# Nanobody replacements against nucleoid-associated protein FOJ82_15295

A binder to this site on the bacterial nucleoid-associated protein FOJ82_15295 has to cover a largely helical surface of alanines, leucines and glycines, which offer few polar side-chain handles. It must also accommodate the surrounding charges: several acidic residues and an arginine. All binding effects described here come from structure prediction, as do the structures, and none from laboratory measurement.

Target sequence: MFEGLDMNALMEQAQKLQADMLKAQQEQAAKTFEGDAGGGLVKVTVSGSGELTDVQIKPEACDPDDTETLAALIIAAFRTAKEQADDAMKAGMPDMPQMPGMPGAPGGIGF

Starting nanobody (VHH): EVQLVESGGGVVQPGGSLRLSCVASRIDVSRVIMAWYRQTPGNQRDWLATIIAKGRLFYADSVKGRFTVSRDNAKNTVYLQMNSLRPEDTALYYCRDVTNDYWGQGTLVTVSS

The two are predicted to dock like this:
């Protein structure tokens, strides 16, 4: 028996969570994150949504006989920037209240 | 399992020298990008030097002229020669396989009177 369960209060909590999540996503998408590799030979910029938006390559990284090194540097720089974006997303997400019967929760049924 | 093991850290007086070693297993140091970093408590790891697969070397301005990276492919080992050490060089020193994102456990360098 769910004593004290109020469907109006649960719906208001769900609506506030949805609004907080949307706001957090919008604020996150406006951020940018940089990663570098090789001591700045390659710098990559990733948006808060994880989109690659810029790659800056120093001439010292450009060797036509060694394209594998440049590719590895780009991947390493992107990895760094993507981790920062992911970490920032976790830090900016609103707390998830535990509510019985909430859609997507363990044991919950969608509205 | 890739393993990077740093050694050669210790206590040295200002102006002294140390040579750090990074022995790799299960990767070939001649085919990857290897780098040295250092870290003081409460701070991010600072990049110091990089050696790319073809052997070109890159240094942070803070250590250029004092630190030298070298590689011995037969021993699968990367070295960091540190000369003219200063108290601000006191840190935990790490080697890293940048290509595959593996880190060693670090070796402590203390520069003090």
């Amino acid at each position: 028996m769910f004593e004290g369960l109020d469907m109006n209060a649960l719906m208001e909590q769900a609506q506030k969570l949805q609004a907080d999540m949307l706001k957090a996503q919008q604020e996150q998408a406006a951020k940018t994150f940089e990663g570098d590799a090789g001591g700045g030979l390659v710098k990559v910029t990733v948006s808060g949504s994880g989109e690659l938006t810029d790659v800056q390559i120093k001439p010292e990284a450009c060797d036509p006989d060694d394209t594998e090194t440049l590719a590895a540097l780009i991947i390493a720089a992107f990895r760094t920037a993507k981790e920062q974006a992911d970490d920032a997303m976790k830090a900016g997400m609103p707390d998830m209240p535990q509510m019985p019967g909430m859609p997507g929760a363990p044991g919950g049924i969608g509205f | 399992e890739v393993q990077l093991v740093e050694s050669g850290g210790g206590v040295v007086q200002p102006g002294g020298s140390l040579r750090l070693s990074c022995v790799a297993s299960r990767i070939d140091v001649s085919r990857v990008i290897m780098a040295w970093y250092r870290q003081t408590p409460g701070n991010q790891r600072d990049w110091l030097a990089t050696i790319i697969a073809k052997g070109r070397l890159f240094y942070a301005d803070s250590v250029k002229g004092r630190f030298t990276v070298s590689r011995d492919n037969a021993k699968n080992t990367v070295y960091l020669q540190m000369n003219s050490l200063r108290p601000e060089d006191t840190a935990l020193y790490y080697c890293r396989d940048v290509t595959n994102d593996y880190w060693g456990q670090g070796t402590l360098v203390t520069v003090s009177s």

Residues are numbered sequentially along each chain, not by an antibody scheme. Each design makes replacements in the template, the best nanobody so far, and is compared with it.

## 1. Positions 56, 58 and 98

This design has leucine in place of Arg56, tyrosine in place of Phe58 and isoleucine in place of Val98. In CDR2, Arg56 hydrogen-bonds to the backbone of target Glu60, and Phe58 rests on target Leu41. Val98, in CDR3, grazes target Ala76 and Arg79.

Carrying these replacements, the binder is predicted to interact far more weakly than the template. No reliable pose emerges. Leucine cannot supply the arginine's hydrogen bond, which may be part of the cost.

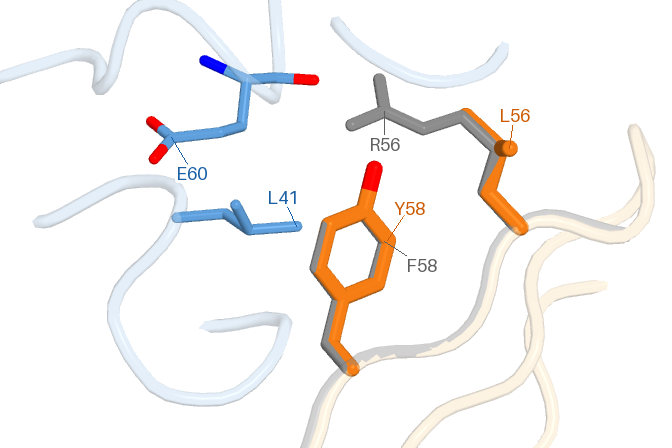
Tyr58 and Leu56 overlaid on the template pose near target Leu41 and Glu60, with old side chains gray, new ones orange and target residues blue. Here and below, any dashes link polar atoms that lie close in one sampled model; a bond that most other predictions lack is treated as absent in the text.

## 2. Positions 33, 54 and 101

Here valine stands in place of Ile33, tyrosine in place of Lys54 and glutamate in place of Asp101. Ile33, in CDR1, contacts target Leu73. Lys54 lies against target Asp66 and hydrogen-bonds to the backbone of target Asp65. Asp101 touches target Arg79, close to the like charge of target Glu83.

The predicted effect on binding is strongly negative, and the binder's placement becomes uncertain. Plausible costs include a shorter nonpolar side chain and a lost positive charge beside acidic residues.

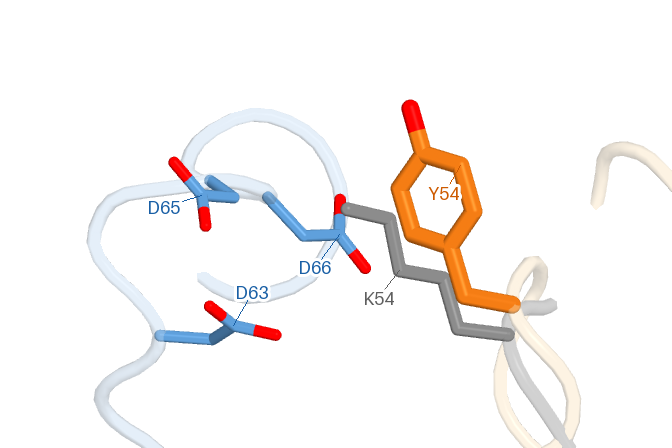
Tyrosine in place of Lys54, near target Asp63, Asp65 and Asp66.

## 3. Positions 56, 98 and 101

The design puts leucine in place of Arg56, glutamine in place of Val98 and glutamate in place of Asp101. The old residues respectively bond to the target's Glu60 backbone, brush its Ala76 and Arg79, and lean on its Arg79.

The predicted binding verdict is very unfavorable, with no dependable pose. Glutamate retains the negative charge near target Glu83, so any repulsion there probably persists. The starting nanobody remains the template.

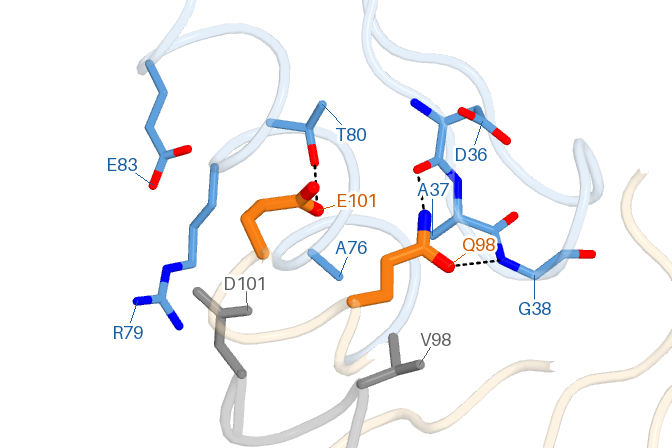
Gln98 and Glu101, with target Ala37, Gly38, Arg79 and Glu83.

## 4. Positions 98, 99 and 101

CDR3 receives glutamate in place of Val98, tryptophan in place of Thr99 and asparagine in place of Asp101. Val98 only skims target Ala76 and Arg79, as Thr99 does target Ala72 and Arg79. Asp101 lies on target Arg79, near target Glu83.

With these three, the modelled interaction is stronger than the template's, and this design becomes the template.

The pose shifts. Trp99 covers target Ala72, Ile75, Ala76 and Arg79, and its backbone hydrogen-bonds to that arginine. Glu98 contacts target Ala37 and bonds to the backbone of target Gly38, while Asn101 bonds to target Glu83. A broad indole likely suits the helix because the small alanines leave room for it, and the neutral amide can donate a hydrogen bond where aspartate faced a like charge. No replacement can be credited alone.

Elsewhere, binder Thr50 meets target Gly38, and binder Lys54 and Arg56 form salt bridges with target Asp66 and Asp63, respectively. Lys54 loses its backbone bond, and binder Arg96 is no longer close to the like charge of target Arg79.

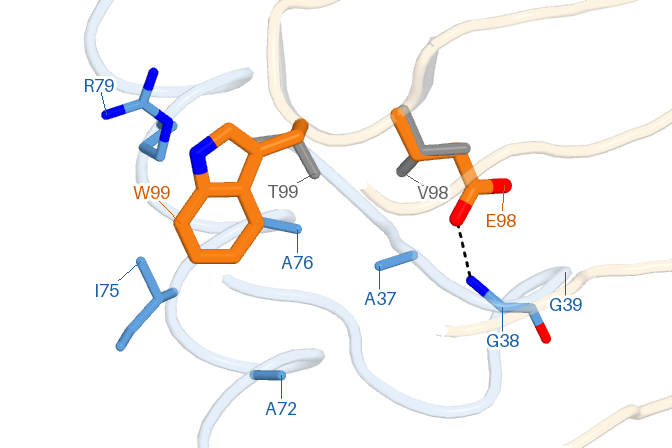
Trp99 and Glu98, with the old binder overlaid on the new pose, near target Ala37, Gly38, Ala72, Ile75, Ala76 and Arg79.

## 5. Positions 52 and 57

CDR2 takes threonine in place of Ile52, which presses on target Thr69, and isoleucine in place of Leu57, which has no lasting target contact.

The effect on binding is predicted to be positive, and both replacements enter the template. Thr52 only grazes target Thr69, Ile57 also makes no lasting contact, and binder Lys54 now reaches target Glu68. The smaller threonine may let the loop settle differently, but the contacts do not clearly explain the gain.

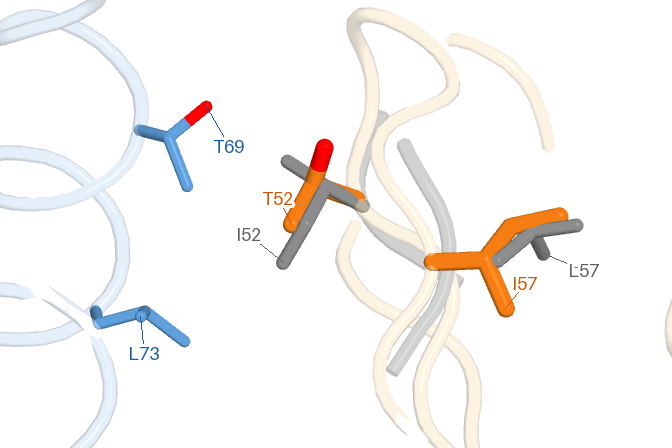
Thr52 and Ile57, with target Thr69 and Leu73.

## 6. Positions 58 and 101

This design has proline in place of Phe58, which now lies across target Leu41 and Thr69, and phenylalanine in place of Asn101, the hydrogen-bond partner of target Glu83.

For this pair, the computed binding verdict is very unfavorable, and no convincing complex forms. Proline removes the ring and may distort the backbone, while phenylalanine offers the target's carboxylate no donor.

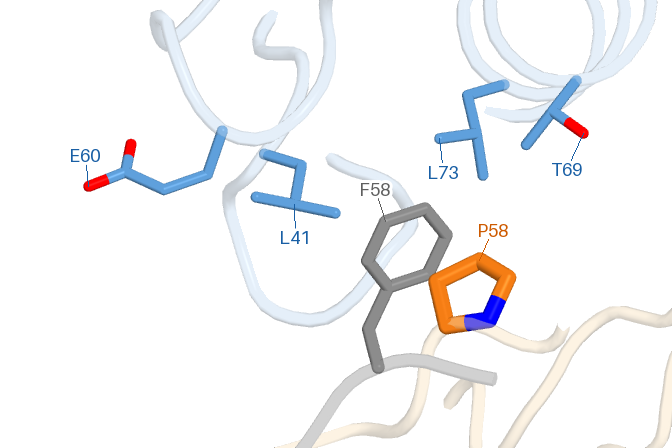
Proline in place of Phe58, near target Leu41, Glu60, Thr69 and Leu73.

## 7. Positions 56 and 58

The replacements are serine in place of Arg56 and methionine in place of Phe58. Arg56 now forms salt bridges with target Asp63 and Asp66 and touches target Thr69. Phe58 covers target Leu41 and Thr69.

Carrying both, the binder forms a much weaker predicted interaction than the template, and its pose is unresolved. Serine has neither the charge nor the reach of arginine, and flexible methionine may substitute poorly for a flat ring.

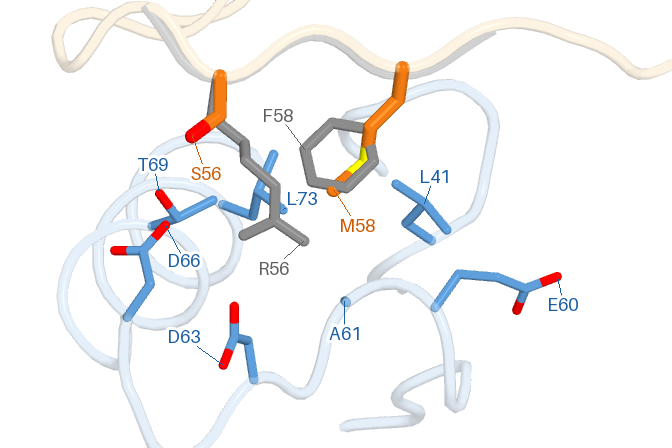
Met58 and Ser56 overlaid on the template pose, with target Leu41, Asp63, Asp66 and Thr69.

## 8. Positions 33 and 100

Proline goes in place of Ile33, which now sits against target Ala72 and Leu73, and arginine in place of Asn100, which hydrogen-bonds to target Arg79.

The modelled effect on binding is sharply negative, leaving no trustworthy pose. The new arginine would put a positive charge beside the target's own, and proline may disturb the nonpolar fit.

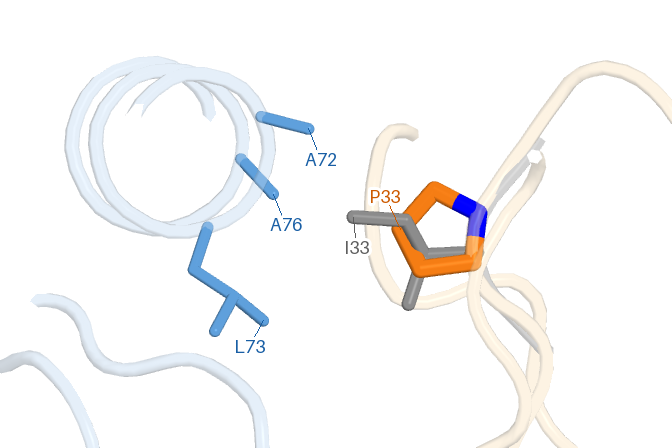
Pro33 overlaid on the template pose, near target Ala72, Leu73 and Ala76.

## 9. Positions 33 and 54

This design combines proline in place of Ile33 with arginine in place of Lys54. Ile33 contacts target Ala72 and Leu73, while Lys54 lies along target Glu68 and forms a salt bridge with it.

Looking at these replacements, the predicted binding verdict is very unfavorable, without a settled pose. Arginine preserves the charge, so suspicion falls on the proline shared with design 8, though it is never tested alone.

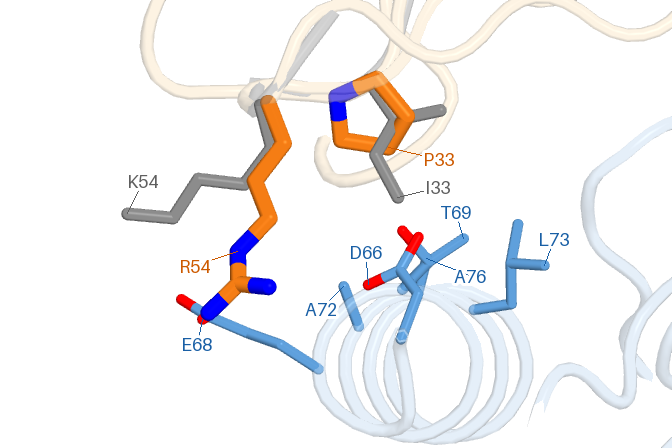
Arg54 and Pro33 overlaid on the template pose, with target Glu68, Ala72 and Leu73.

## 10. Positions 33, 54 and 58

Here the binder has tyrosine in place of Ile33, arginine in place of Lys54 and aspartate in place of Phe58. The old side chains respectively meet the target's Ala72 and Leu73, pair with its Glu68, and cover its Leu41 and Thr69.

The expected interaction is far weaker than the template's, and the binder cannot be placed reliably. Tyrosine may crowd the helix, and burying aspartate against leucine would be costly. Design 5 remains the template.

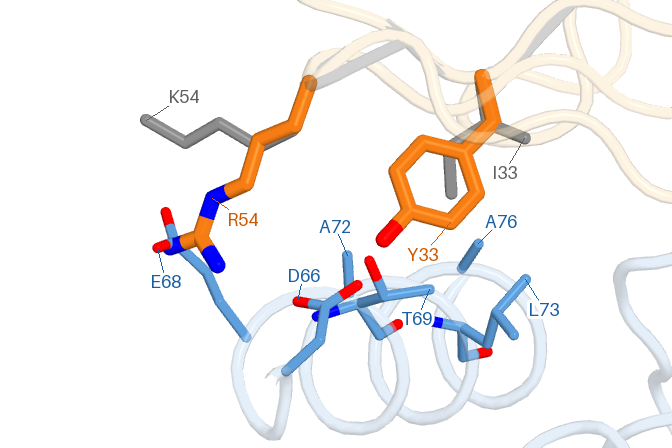
Tyr33 and Arg54 overlaid on the template pose, with target Glu68, Ala72 and Leu73.

## 11. Positions 53 and 54

The design puts glycine in place of Ala53, which makes no consistent target contact, and asparagine in place of Lys54, the salt-bridge partner of target Glu68.

The computed effect on binding is positive, making this the new template. Asn54 hydrogen-bonds to target Asp66 and Thr69, while Gly53 has no consistent contact either. A short amide may fit this acidic edge more precisely than a long lysine, and glycine may ease the turn of the loop. Their contributions cannot be separated.

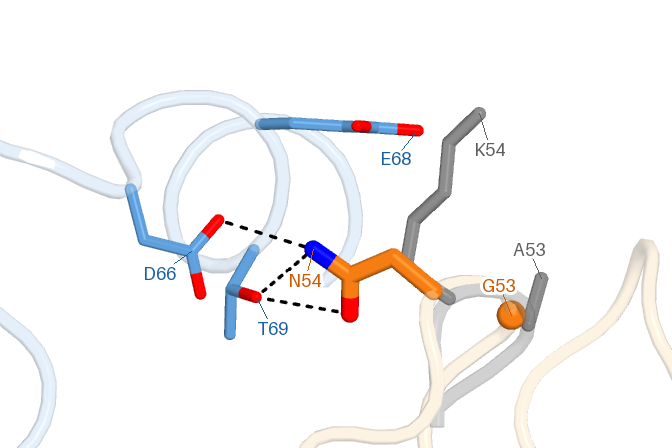
Asn54 and Gly53, with target Asp66, Glu68 and Thr69.

## 12. Positions 33, 58 and 99

The replacements are phenylalanine in place of Ile33, leucine in place of Phe58 and threonine in place of Trp99. Ile33 touches target Ala72 and Leu73, and Phe58 touches target Leu41 and Thr69. Trp99 spans target Ala72, Ile75, Ala76 and Arg79.

The modelled binding verdict is very unfavorable, and no credible pose results. Three packing side chains change shape at once, and threonine probably leaves much of the indole's patch uncovered.

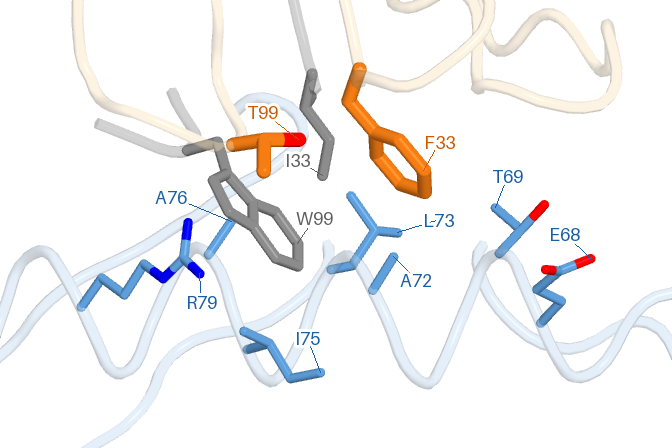
Thr99 and Phe33, with target Ala72, Leu73, Ile75, Ala76 and Arg79.

## 13. Positions 58 and 98

This design has tyrosine in place of Phe58, the ring on target Leu41 and Thr69, and isoleucine in place of Glu98, which bonds to the backbone of target Gly38.

Carrying this pair, the binder is predicted to interact much more weakly than the template, with its position left in doubt. Isoleucine cannot make the glutamate's hydrogen bond, and the added hydroxyl may not fit. Both replacements also occur in design 1, so neither is isolated.

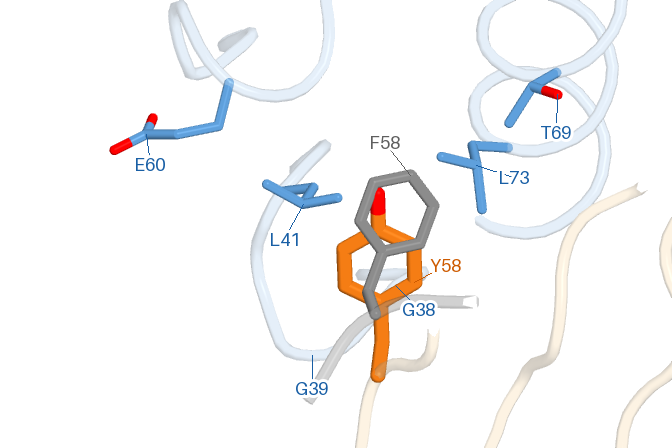
Tyrosine in place of Phe58, with target Gly38, Leu41, Thr69 and Leu73.

## 14. Positions 54 and 99

Lysine returns in place of Asn54, which bonds to target Asp66 and Thr69. Aspartate goes in place of Trp99, which covers the target helix from Ala72 to Arg79.

The predicted effect on binding is strongly negative. Lys54 forms salt bridges with target Asp66 and Glu68, but Asp99 barely reaches target Ala76 and Arg79, and binder Asn100 loses its bond to that arginine. Since earlier templates tolerate Lys54, losing the indole is the likelier cause. The salt bridges apparently cannot compensate.

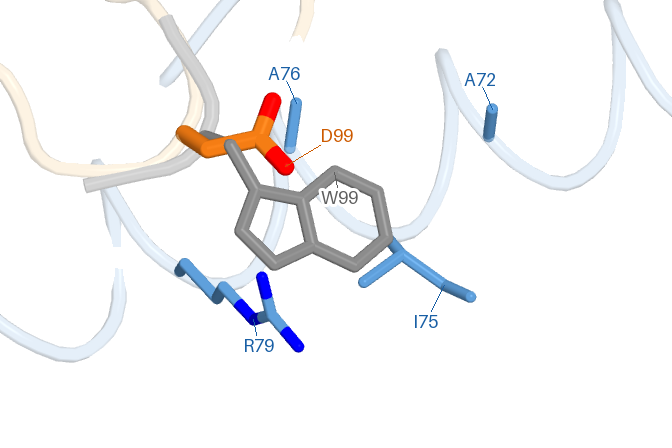
Aspartate in place of Trp99, near target Ala72, Ile75, Ala76 and Arg79.

## 15. Positions 58, 98 and 101

The binder takes lysine in place of Phe58, serine in place of Glu98 and arginine in place of Asn101. Phe58 rests on target Leu41 and Thr69, while Glu98 and Asn101 bond to the target's Gly38 backbone and Glu83, respectively.

For these three, the expected binding verdict is very unfavorable, with no well-defined pose. Lysine brings charge to a largely nonpolar contact, and serine may be too short. Arginine could pair with target Glu83 but might also repel target Arg79.

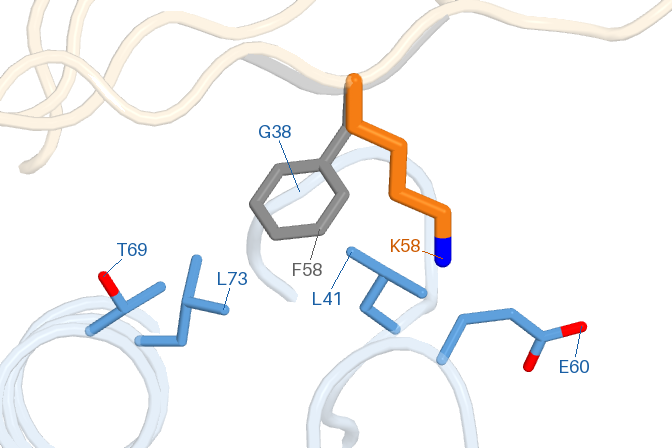
Lys58 overlaid on the template pose, with target Leu41, Glu60, Thr69 and Leu73.

## 16. Positions 98 and 101

CDR3 has lysine in place of Glu98, which bonds to the backbone of target Gly38, and glutamine in place of Asn101, which bonds to target Glu83.

With both, the modelled interaction is far weaker than the template's, and the pose is unreliable. Lysine cannot accept a hydrogen bond as glutamate can, and glutamine's extra carbon may misplace the amide.

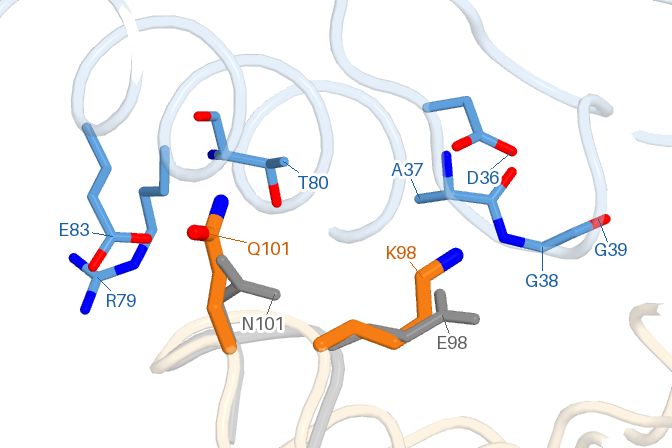
Lys98 and Gln101 overlaid on the template pose, with target Gly38, Arg79 and Glu83.

## 17. Positions 33 and 52

This design puts tyrosine in place of Ile33, which contacts target Ala72 and Leu73, and serine in place of Thr52, which brushes target Thr69 and Leu73.

The computed effect on binding is strongly negative, and no firm pose is found. Serine removes only a methyl group from a light contact, so the bulky tyrosine is the more plausible cause.

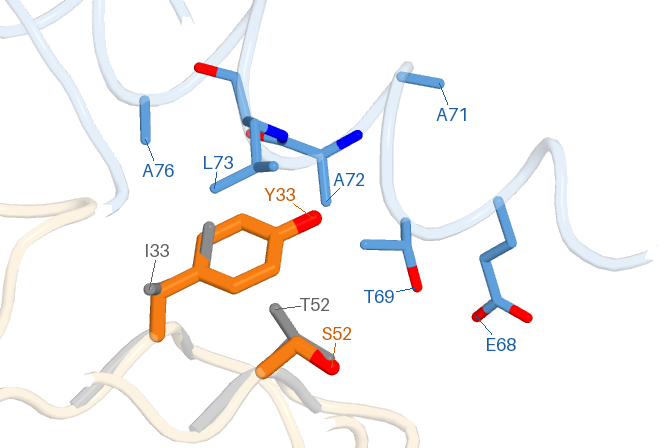
Tyr33 and Ser52 overlaid on the template pose, with target Thr69, Ala72 and Leu73.

## What this target wants from a binder

Design 11 is the best overall, carrying Thr52, Gly53, Asn54, Ile57, Glu98, Trp99 and Asn101 as its replacements. Its predicted binding is far better than the starting nanobody's, although the modelled interface is only moderately certain.

Final nanobody: EVQLVESGGGVVQPGGSLRLSCVASRIDVSRVIMAWYRQTPGNQRDWLATITGNGRIFYADSVKGRFTVSRDNAKNTVYLQMNSLRPEDTALYYCRDEWNNYWGQGTLVTVSS

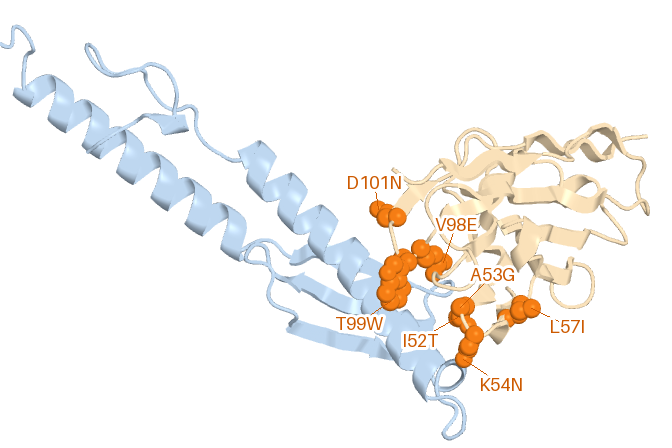
The final complex, with the target pale blue, the binder pale orange and the side chains that differ from the start as orange spheres.

The predictions favor a nonpolar center: a broad tryptophan at binder position 99 over the target helix, isoleucine at 33 against target Ala72 and Leu73, and phenylalanine at 58 on target Leu41 and Thr69. Binder Trp47 and Thr50 add contact at the target's glycine loop.

Around that center, they favor matched polar groups. Binder Arg56 pairs with target Asp63 and Asp66, and Asn54 bonds to target Asp66 and Thr69. Binder Glu98 bonds to the target's Gly38 backbone, while Asn100 and Asn101 engage its Arg79 and Glu83.

The predictions argue against shrinking Trp99, removing the charge at 56, placing proline or an aromatic ring at 33, and keeping an acid at 101. Every design that replaces Phe58 also fares much worse in the models. Because replacements always come in groups, these preferences remain inferences about individual positions.